User: The target is a bacterial DUF4258 domain-containing protein.
Target sequence: MRWILGWKWTDHVISQMKERNIQENLIELTLDNPDEIAVGNRERKIYQKKFEDKLLRVIVDGDKIITAYFTKKISKYLSKGESK
Starting antibody Fv, with heavy (HC) and light (LC) chains each numbered sequentially: VH: QVQLQQSDAELVKPGASVKISCKASGYDITDTIMHWAKQKPEQGLEWIGYIFQEYGITKYNEKFKGKATLTADKSSSTAYMQLNSLTSEDSAVYFCKRNSPDHWGQGTTLTVSS VL: DIQMTQSPASLSVSVGETVTITCRASENIGKRLAWYQQKQGKSPQLLVYAADNLADGVPSRFSGSGSGTQYSLKINSLQSEDFGSYYCQHYRKSPHTFGGGTRLEIK

Advisor: All structures and binding effects here come from computation, not from measurement.

User: What happens in the first step, HC Y50V + HC F52L + LC K93A?

Advisor: The design ranks far worse and has no reliable pose. In the starting CDR-H2, HC Tyr50 lies against target Leu29 and hydrogen-bonds to target Asp32, while HC Phe52 covers target Asn25, Leu26 and Leu29. LC Lys93 only grazes target Asp32. Losing both rings and a hydroxyl plausibly weakens this patch, though the edits cannot be judged separately.

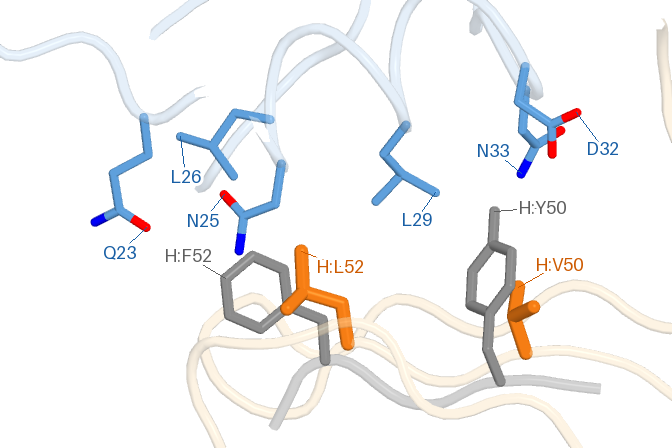
HC Y50V and HC F52L near target Leu26, Leu29 and Asp32, with old side chains gray, new ones orange and target residues blue. Throughout, dashed lines are the polar contacts of just the one model drawn; only those that persist from model to model count as bonds in the text.

User: What about LC A50Q?

Advisor: Predicted affinity decreases sharply. LC Ala50, in CDR-L2, just brushes target Trp3 and Gly6. The glutamine variant cannot be placed with confidence, so crowding by the longer side chain is only an inference.

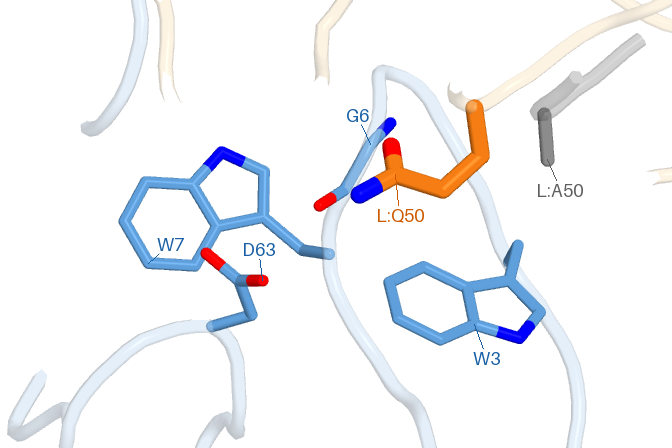
LC A50Q with target Trp3, Gly6, Trp7 and Asp63.

User: And LC G30N?

Advisor: It ranks worse. LC Gly30, in CDR-L1, sits at the fringe of target Trp3, Gly6 and Asp63. The loop may need glycine's small size or backbone freedom, but the new pose is too uncertain to tell.

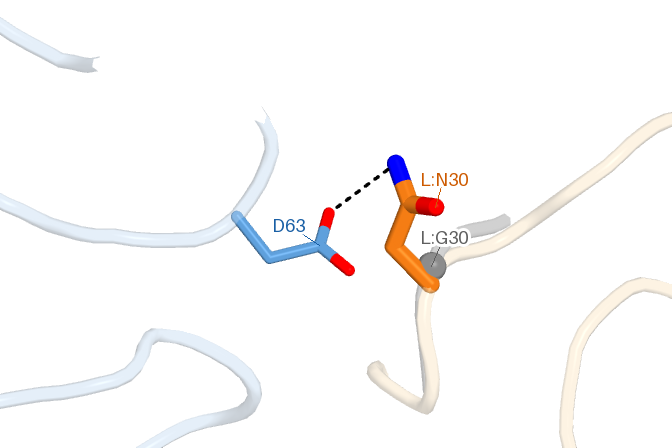
LC G30N beside target Asp63.

User: How does HC Y55V fare?

Advisor: It comes out behind in the prediction. HC Tyr55, in CDR-H2, rests against target Leu26, Phe51 and Glu52. Valine has less reach, which may matter in this baseline, although there is no dependable pose to show it.

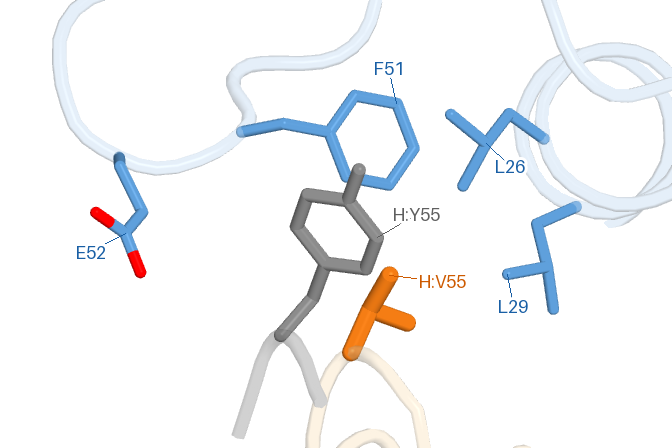
HC Y55V with target Leu26, Leu29, Phe51 and Glu52.

User: What does LC A50L do?

Advisor: This ranks far worse, with no trustworthy pose. Polar glutamine and hydrophobic leucine both do badly in place of LC Ala50, which suggests limited room beside target Trp3 and Gly6.

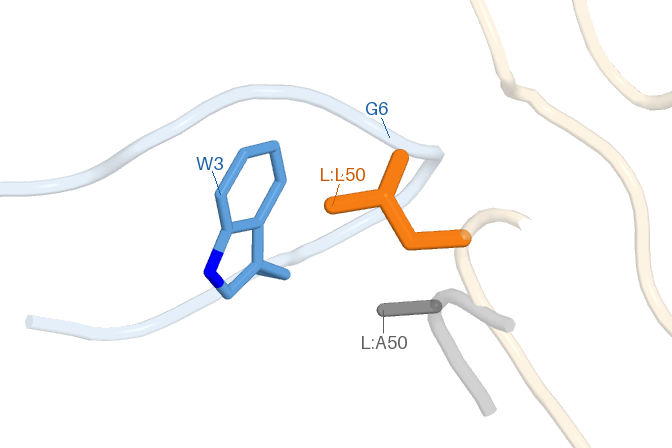
LC A50L next to target Trp3 and Gly6.

User: And HC Y55I + LC G30R + LC R32K together?

Advisor: Predicted affinity decreases steeply, and the pose is unresolved. LC Arg32, in CDR-L1, lies along target Gly6 and Trp7, hydrogen-bonds to the Gly6 backbone and forms a salt bridge with target Asp63. Lysine keeps the charge but lacks arginine's flat, hydrogen-bonding end. With HC Tyr55 and LC Gly30 also replaced, the cause stays open.

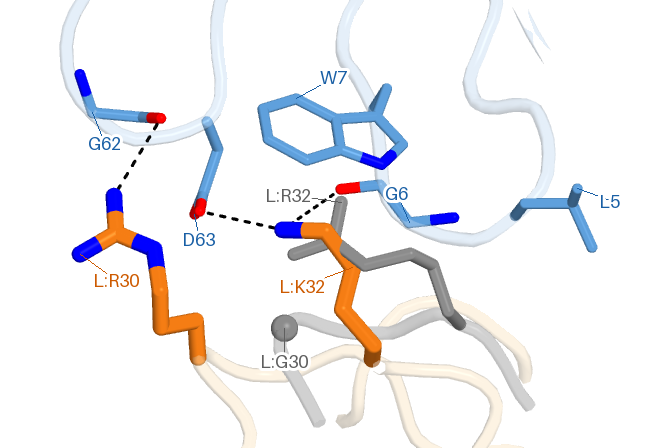
LC R32K and LC G30R near target Gly6, Trp7 and Asp63.

User: Where does HC Y55H land?

Advisor: Behind the baseline in the prediction. Histidine keeps a ring, but a smaller, more polar one that may suit target Leu26 and Phe51 less well. No reliable pose supports that reading.

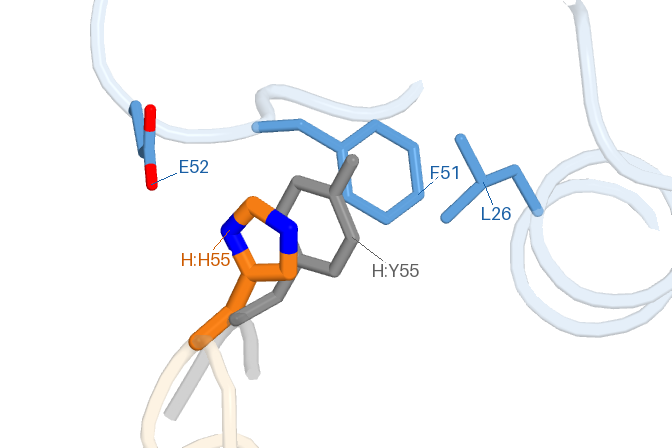
HC Y55H laid onto the earlier design's pose, with target Leu26, Phe51 and Glu52.

User: And HC Y55L?

Advisor: It ranks about the same, so the starting design remains the baseline. Leucine keeps contact with target Phe51 but gives up Leu26 and Glu52. Elsewhere, HC Ile33 leaves target Asn25, while hydrogen bonds appear from the HC Asp31 backbone to that residue and from LC Arg92 to target Tyr47. A ring at HC position 55 seems dispensable.

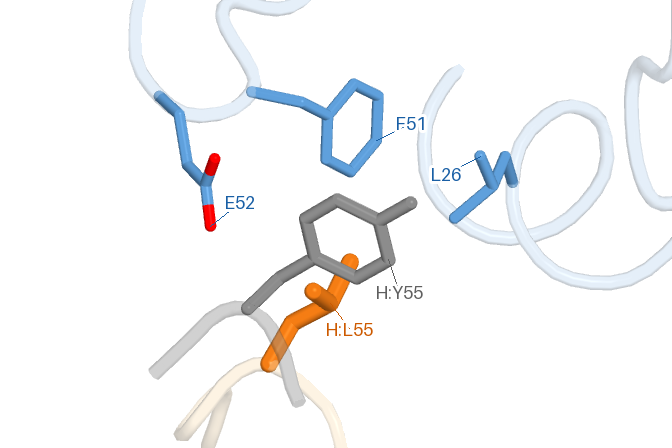
HC Y55L with target Leu26, Phe51 and Glu52.

User: What is the effect of LC R32H?

Advisor: Predicted affinity increases, and this becomes the baseline. Histidine stays against target Gly6 and Trp7. It trades arginine's Gly6 hydrogen bond and Asp63 salt bridge for hydrogen bonds to the target's Leu5 backbone and Trp7. LC Arg92 also meets target Trp7, and the HC Asp31 backbone bonds to target Asn25. A compact polar ring appears to fit this loop better than a long charged chain.

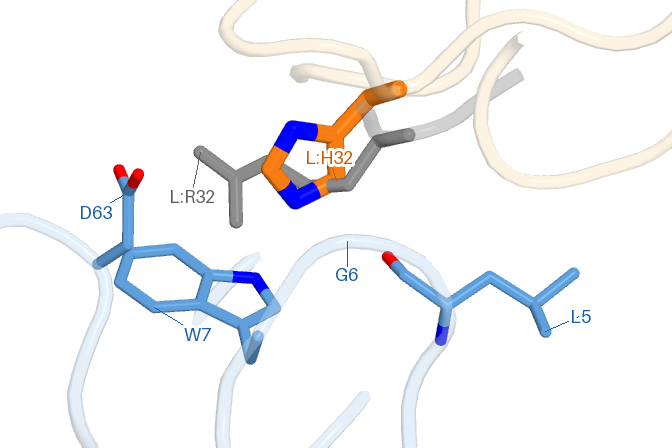
LC R32H with target Leu5, Gly6, Trp7 and Asp63.

User: How about HC T32D + LC N53R + LC Y91T?

Advisor: The combination ranks better, and all three are carried forward. In CDR-H1, HC Asp32 turns a glancing contact with target Asn25 into a hydrogen bond, though it sits near the like-charged target Glu28. LC Arg53, in CDR-L2, reaches target Trp3, which asparagine did not steadily touch; arginine's flat end suits an aromatic ring. LC Thr91, in CDR-L3, keeps the contact with target Leu5 and adds a hydrogen bond to its backbone.

Elsewhere, LC Tyr49 gains target Trp3, LC Lys31 gains target Asp63 and HC Ile57 gains target Leu29. HC Tyr55 leaves target Phe51 and Glu52, and the HC Asp31 bond goes. This step alone cannot divide the credit.

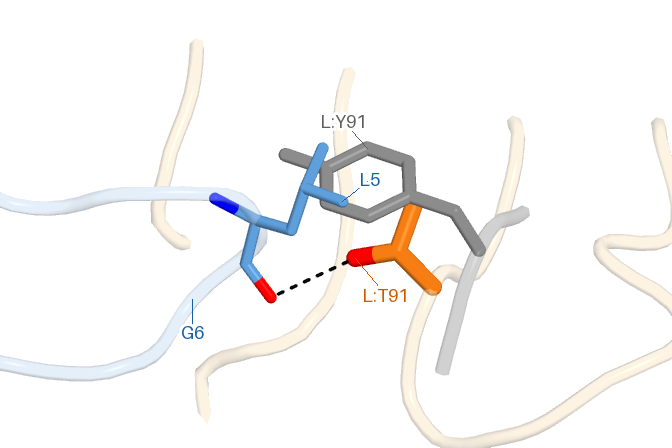
LC Y91T beside target Leu5 and Gly6.

User: What does LC K31Y give?

Advisor: A large decrease in predicted affinity. LC Lys31, in CDR-L1, touches target Trp3 and Asp63, whereas tyrosine keeps only Trp3. HC Tyr55 regains target Phe51 and the HC Asp31 bond returns, without compensating. A flexible, positive side chain probably suits the space between an aromatic ring and an acid.

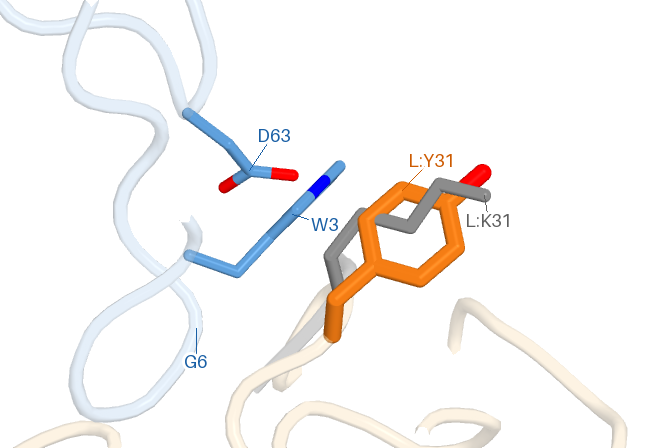
LC K31Y with target Trp3, Gly6 and Asp63.

User: And HC F52L + LC H32R + LC A55G?

Advisor: That design comes out far behind in the prediction. HC Leu52 holds only target Leu29, where phenylalanine also reached Gln23, Asn25 and Leu26. LC Arg32 touches target Leu5, Gly6 and Trp7 but lacks histidine's backbone hydrogen bond, and LC Lys31 loses target Trp3 and Asp63. LC position 55 has no stable contact either way. The first two edits are the likelier causes, but neither is isolated.

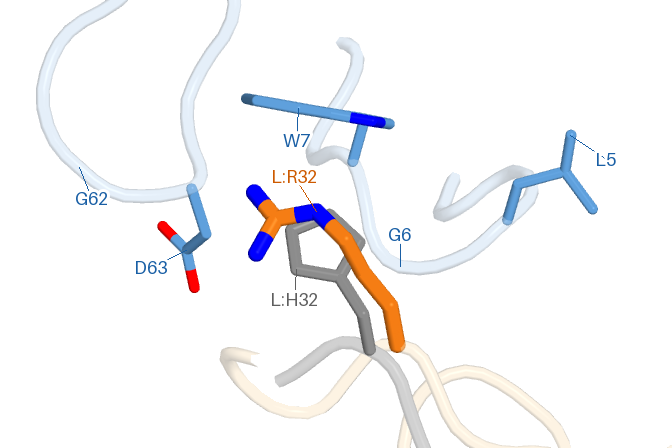
LC H32R with target Leu5, Gly6, Trp7 and Asp63.

User: What happens with LC T91Y alone?

Advisor: It ranks worse. The pose shifts, and tyrosine makes no lasting contact where threonine touched target Leu5 and bonded to its backbone. LC Lys31 and LC Tyr49 come away from target Trp3, and Lys31 from target Asp63, although HC Tyr55 recovers target Phe51 and Glu52. This reversal isolates threonine's contribution, probably that of a short side chain placing its hydroxyl by the target backbone.

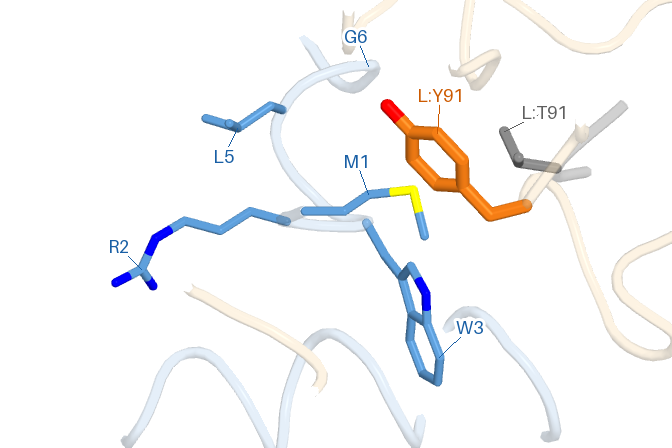
LC T91Y with target Trp3, Leu5 and Gly6.

User: And HC Y55V on the current baseline?

Advisor: Here it comes out ahead in the prediction and is kept. Tyrosine now touches only target Leu26, and valine does the same, while a hydrogen bond from HC Glu54 to target Gln23 disappears. The contacts do not explain the gain. The same edit ranked worse when tyrosine also reached target Phe51 and Glu52, so its effect seems to depend on the surrounding design.

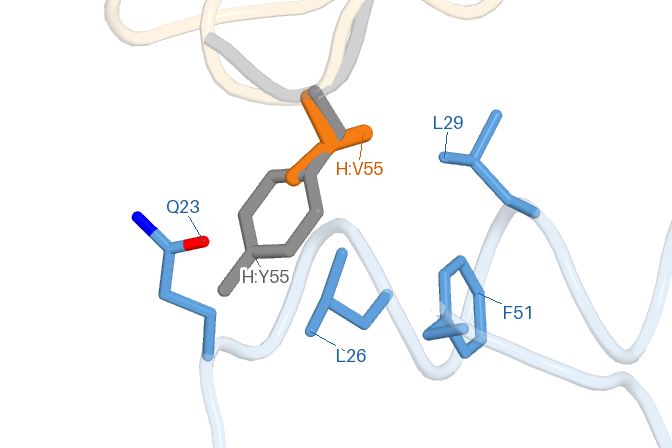
HC Y55V with target Gln23, Leu26, Leu29 and Phe51.

User: How does LC K31Y + LC T91Y + LC K93S compare?

Advisor: It ranks far worse. LC Tyr31 touches target Trp3 and Asp63 but lacks the backbone hydrogen bond to Asp63 that lysine makes in this baseline. LC Tyr91 meets target Leu5 without bonding to it, and LC Ser93 is as peripheral as lysine was. Contacts from LC Tyr49 to target Trp3 and HC Ile57 to target Phe51 also go. The result agrees with each tyrosine edit tried alone.

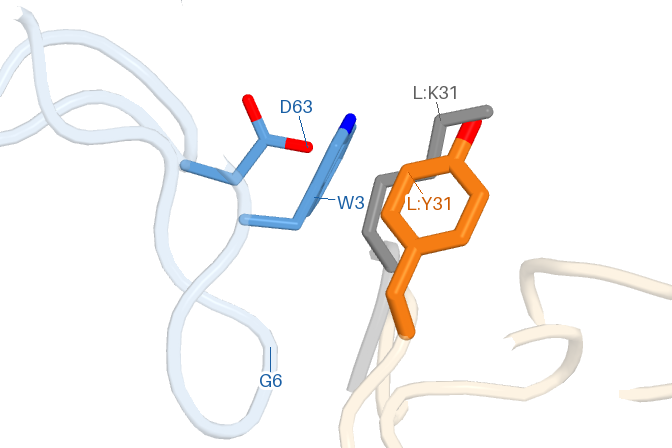
LC K31Y beside target Trp3, Gly6 and Asp63.

User: What about HC F52L + HC N99H + LC H32R?

Advisor: Predicted affinity decreases greatly. In CDR-H3, HC His99 keeps asparagine's hydrogen bond to target Glu28 and adds contact with target Ile4 and Leu5. However, HC Leu52 loses target Leu26, and LC Arg32 lacks histidine's bonds to the target's Leu5 backbone and Asp63. LC Lys31 also leaves target Asp63, and HC Asp32 loses its bond to target Asn25. These losses may mask whatever HC His99 does alone.

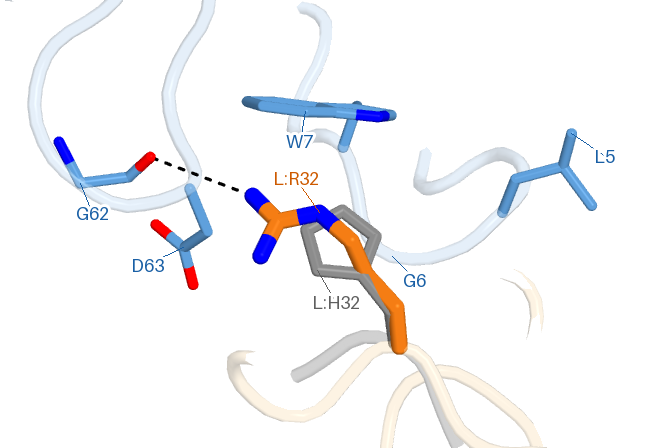
LC H32R near target Leu5, Gly6, Trp7 and Asp63.

User: And HC Y50R + HC N99D + LC S94T?

Advisor: The variant falls far behind in the prediction, with no credible pose. HC Tyr50 and LC Ser94, in CDR-L3, both hydrogen-bond to target Asp32, so bulk or geometry changes there could disturb a shared network. HC Asp99 would also put a negative charge where asparagine bonds to target Glu28. Any of these could contribute.

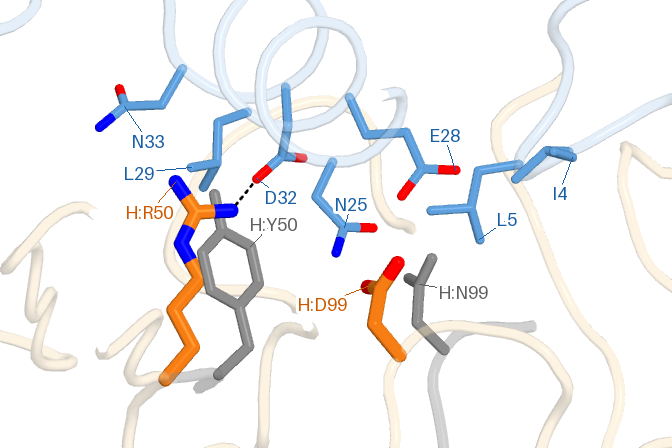
HC Y50R and HC N99D with target Glu28, Leu29 and Asp32.

User: How does HC V55Y + LC K31Y + LC K93R do?

Advisor: It ranks far worse. HC Tyr55 adds target Phe51 to its Leu26 contact, and the hydrogen bonds of HC Glu54 and HC Asp31 return. LC Arg93 only skims target Asp32. LC Tyr31 again touches target Trp3 and Asp63 without lysine's charge or the backbone hydrogen bond. Given its result alone, LC K31Y is the leading suspect.

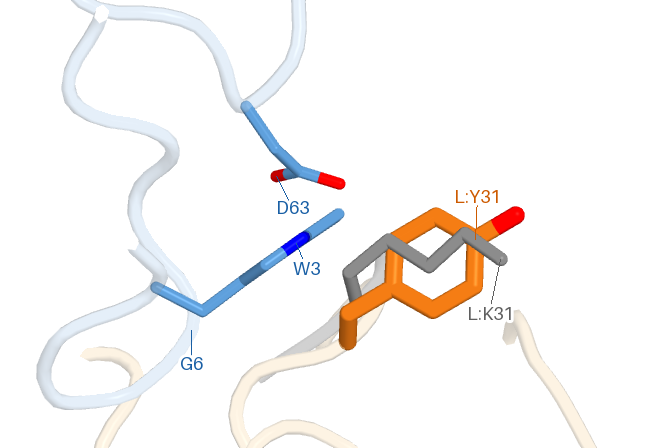
LC K31Y with target Trp3, Gly6 and Asp63.

User: Which design is best overall?

Advisor: The one carrying HC T32D + HC Y55V + LC R32H + LC N53R + LC Y91T. It ranks far better than the start, and its interface is confidently predicted.
Final sequence: VH: QVQLQQSDAELVKPGASVKISCKASGYDITDDIMHWAKQKPEQGLEWIGYIFQEVGITKYNEKFKGKATLTADKSSSTAYMQLNSLTSEDSAVYFCKRNSPDHWGQGTTLTVSS VL: DIQMTQSPASLSVSVGETVTITCRASENIGKHLAWYQQKQGKSPQLLVYAADRLADGVPSRFSGSGSGTQYSLKINSLQSEDFGSYYCQHTRKSPHTFGGGTRLEIK

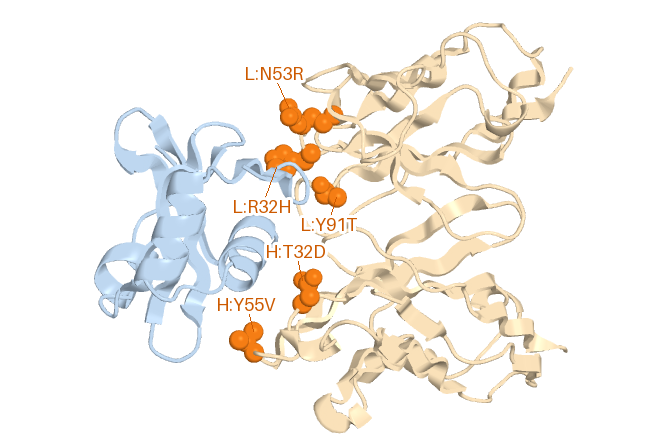
The whole final complex, with the target pale blue, the binder pale orange and side chains that differ from the start as orange spheres.

User: What does this target want from a binder?

Advisor: Over the target's helical Leu26 and Leu29, the predictions favor hydrophobic cover: aromatic HC Tyr50 and Phe52, supported by HC Ile33, Ile57 and a context-dependent Val55. Nearby polar residues are met with hydrogen bonds. Target Asp32 pairs with HC Tyr50, LC Ser94 and LC His96, target Glu28 with HC Asn99, and target Asn25 with HC Asp32.

Along target Trp3 to Trp7, they favor compact polar side chains, LC His32 and Thr91, that bond to the Leu5 backbone. LC Tyr49, Ala50 and Arg53 surround target Trp3, and LC Lys31 spans it and target Asp63.

They disfavor enlarging LC Gly30 or Ala50, tyrosine at LC positions 31 or 91, and arginine at LC position 32. Replacing HC Tyr50 or Phe52, or putting an acid opposite target Glu28 at HC position 99, also looks unfavorable, though that evidence comes only from combined edits.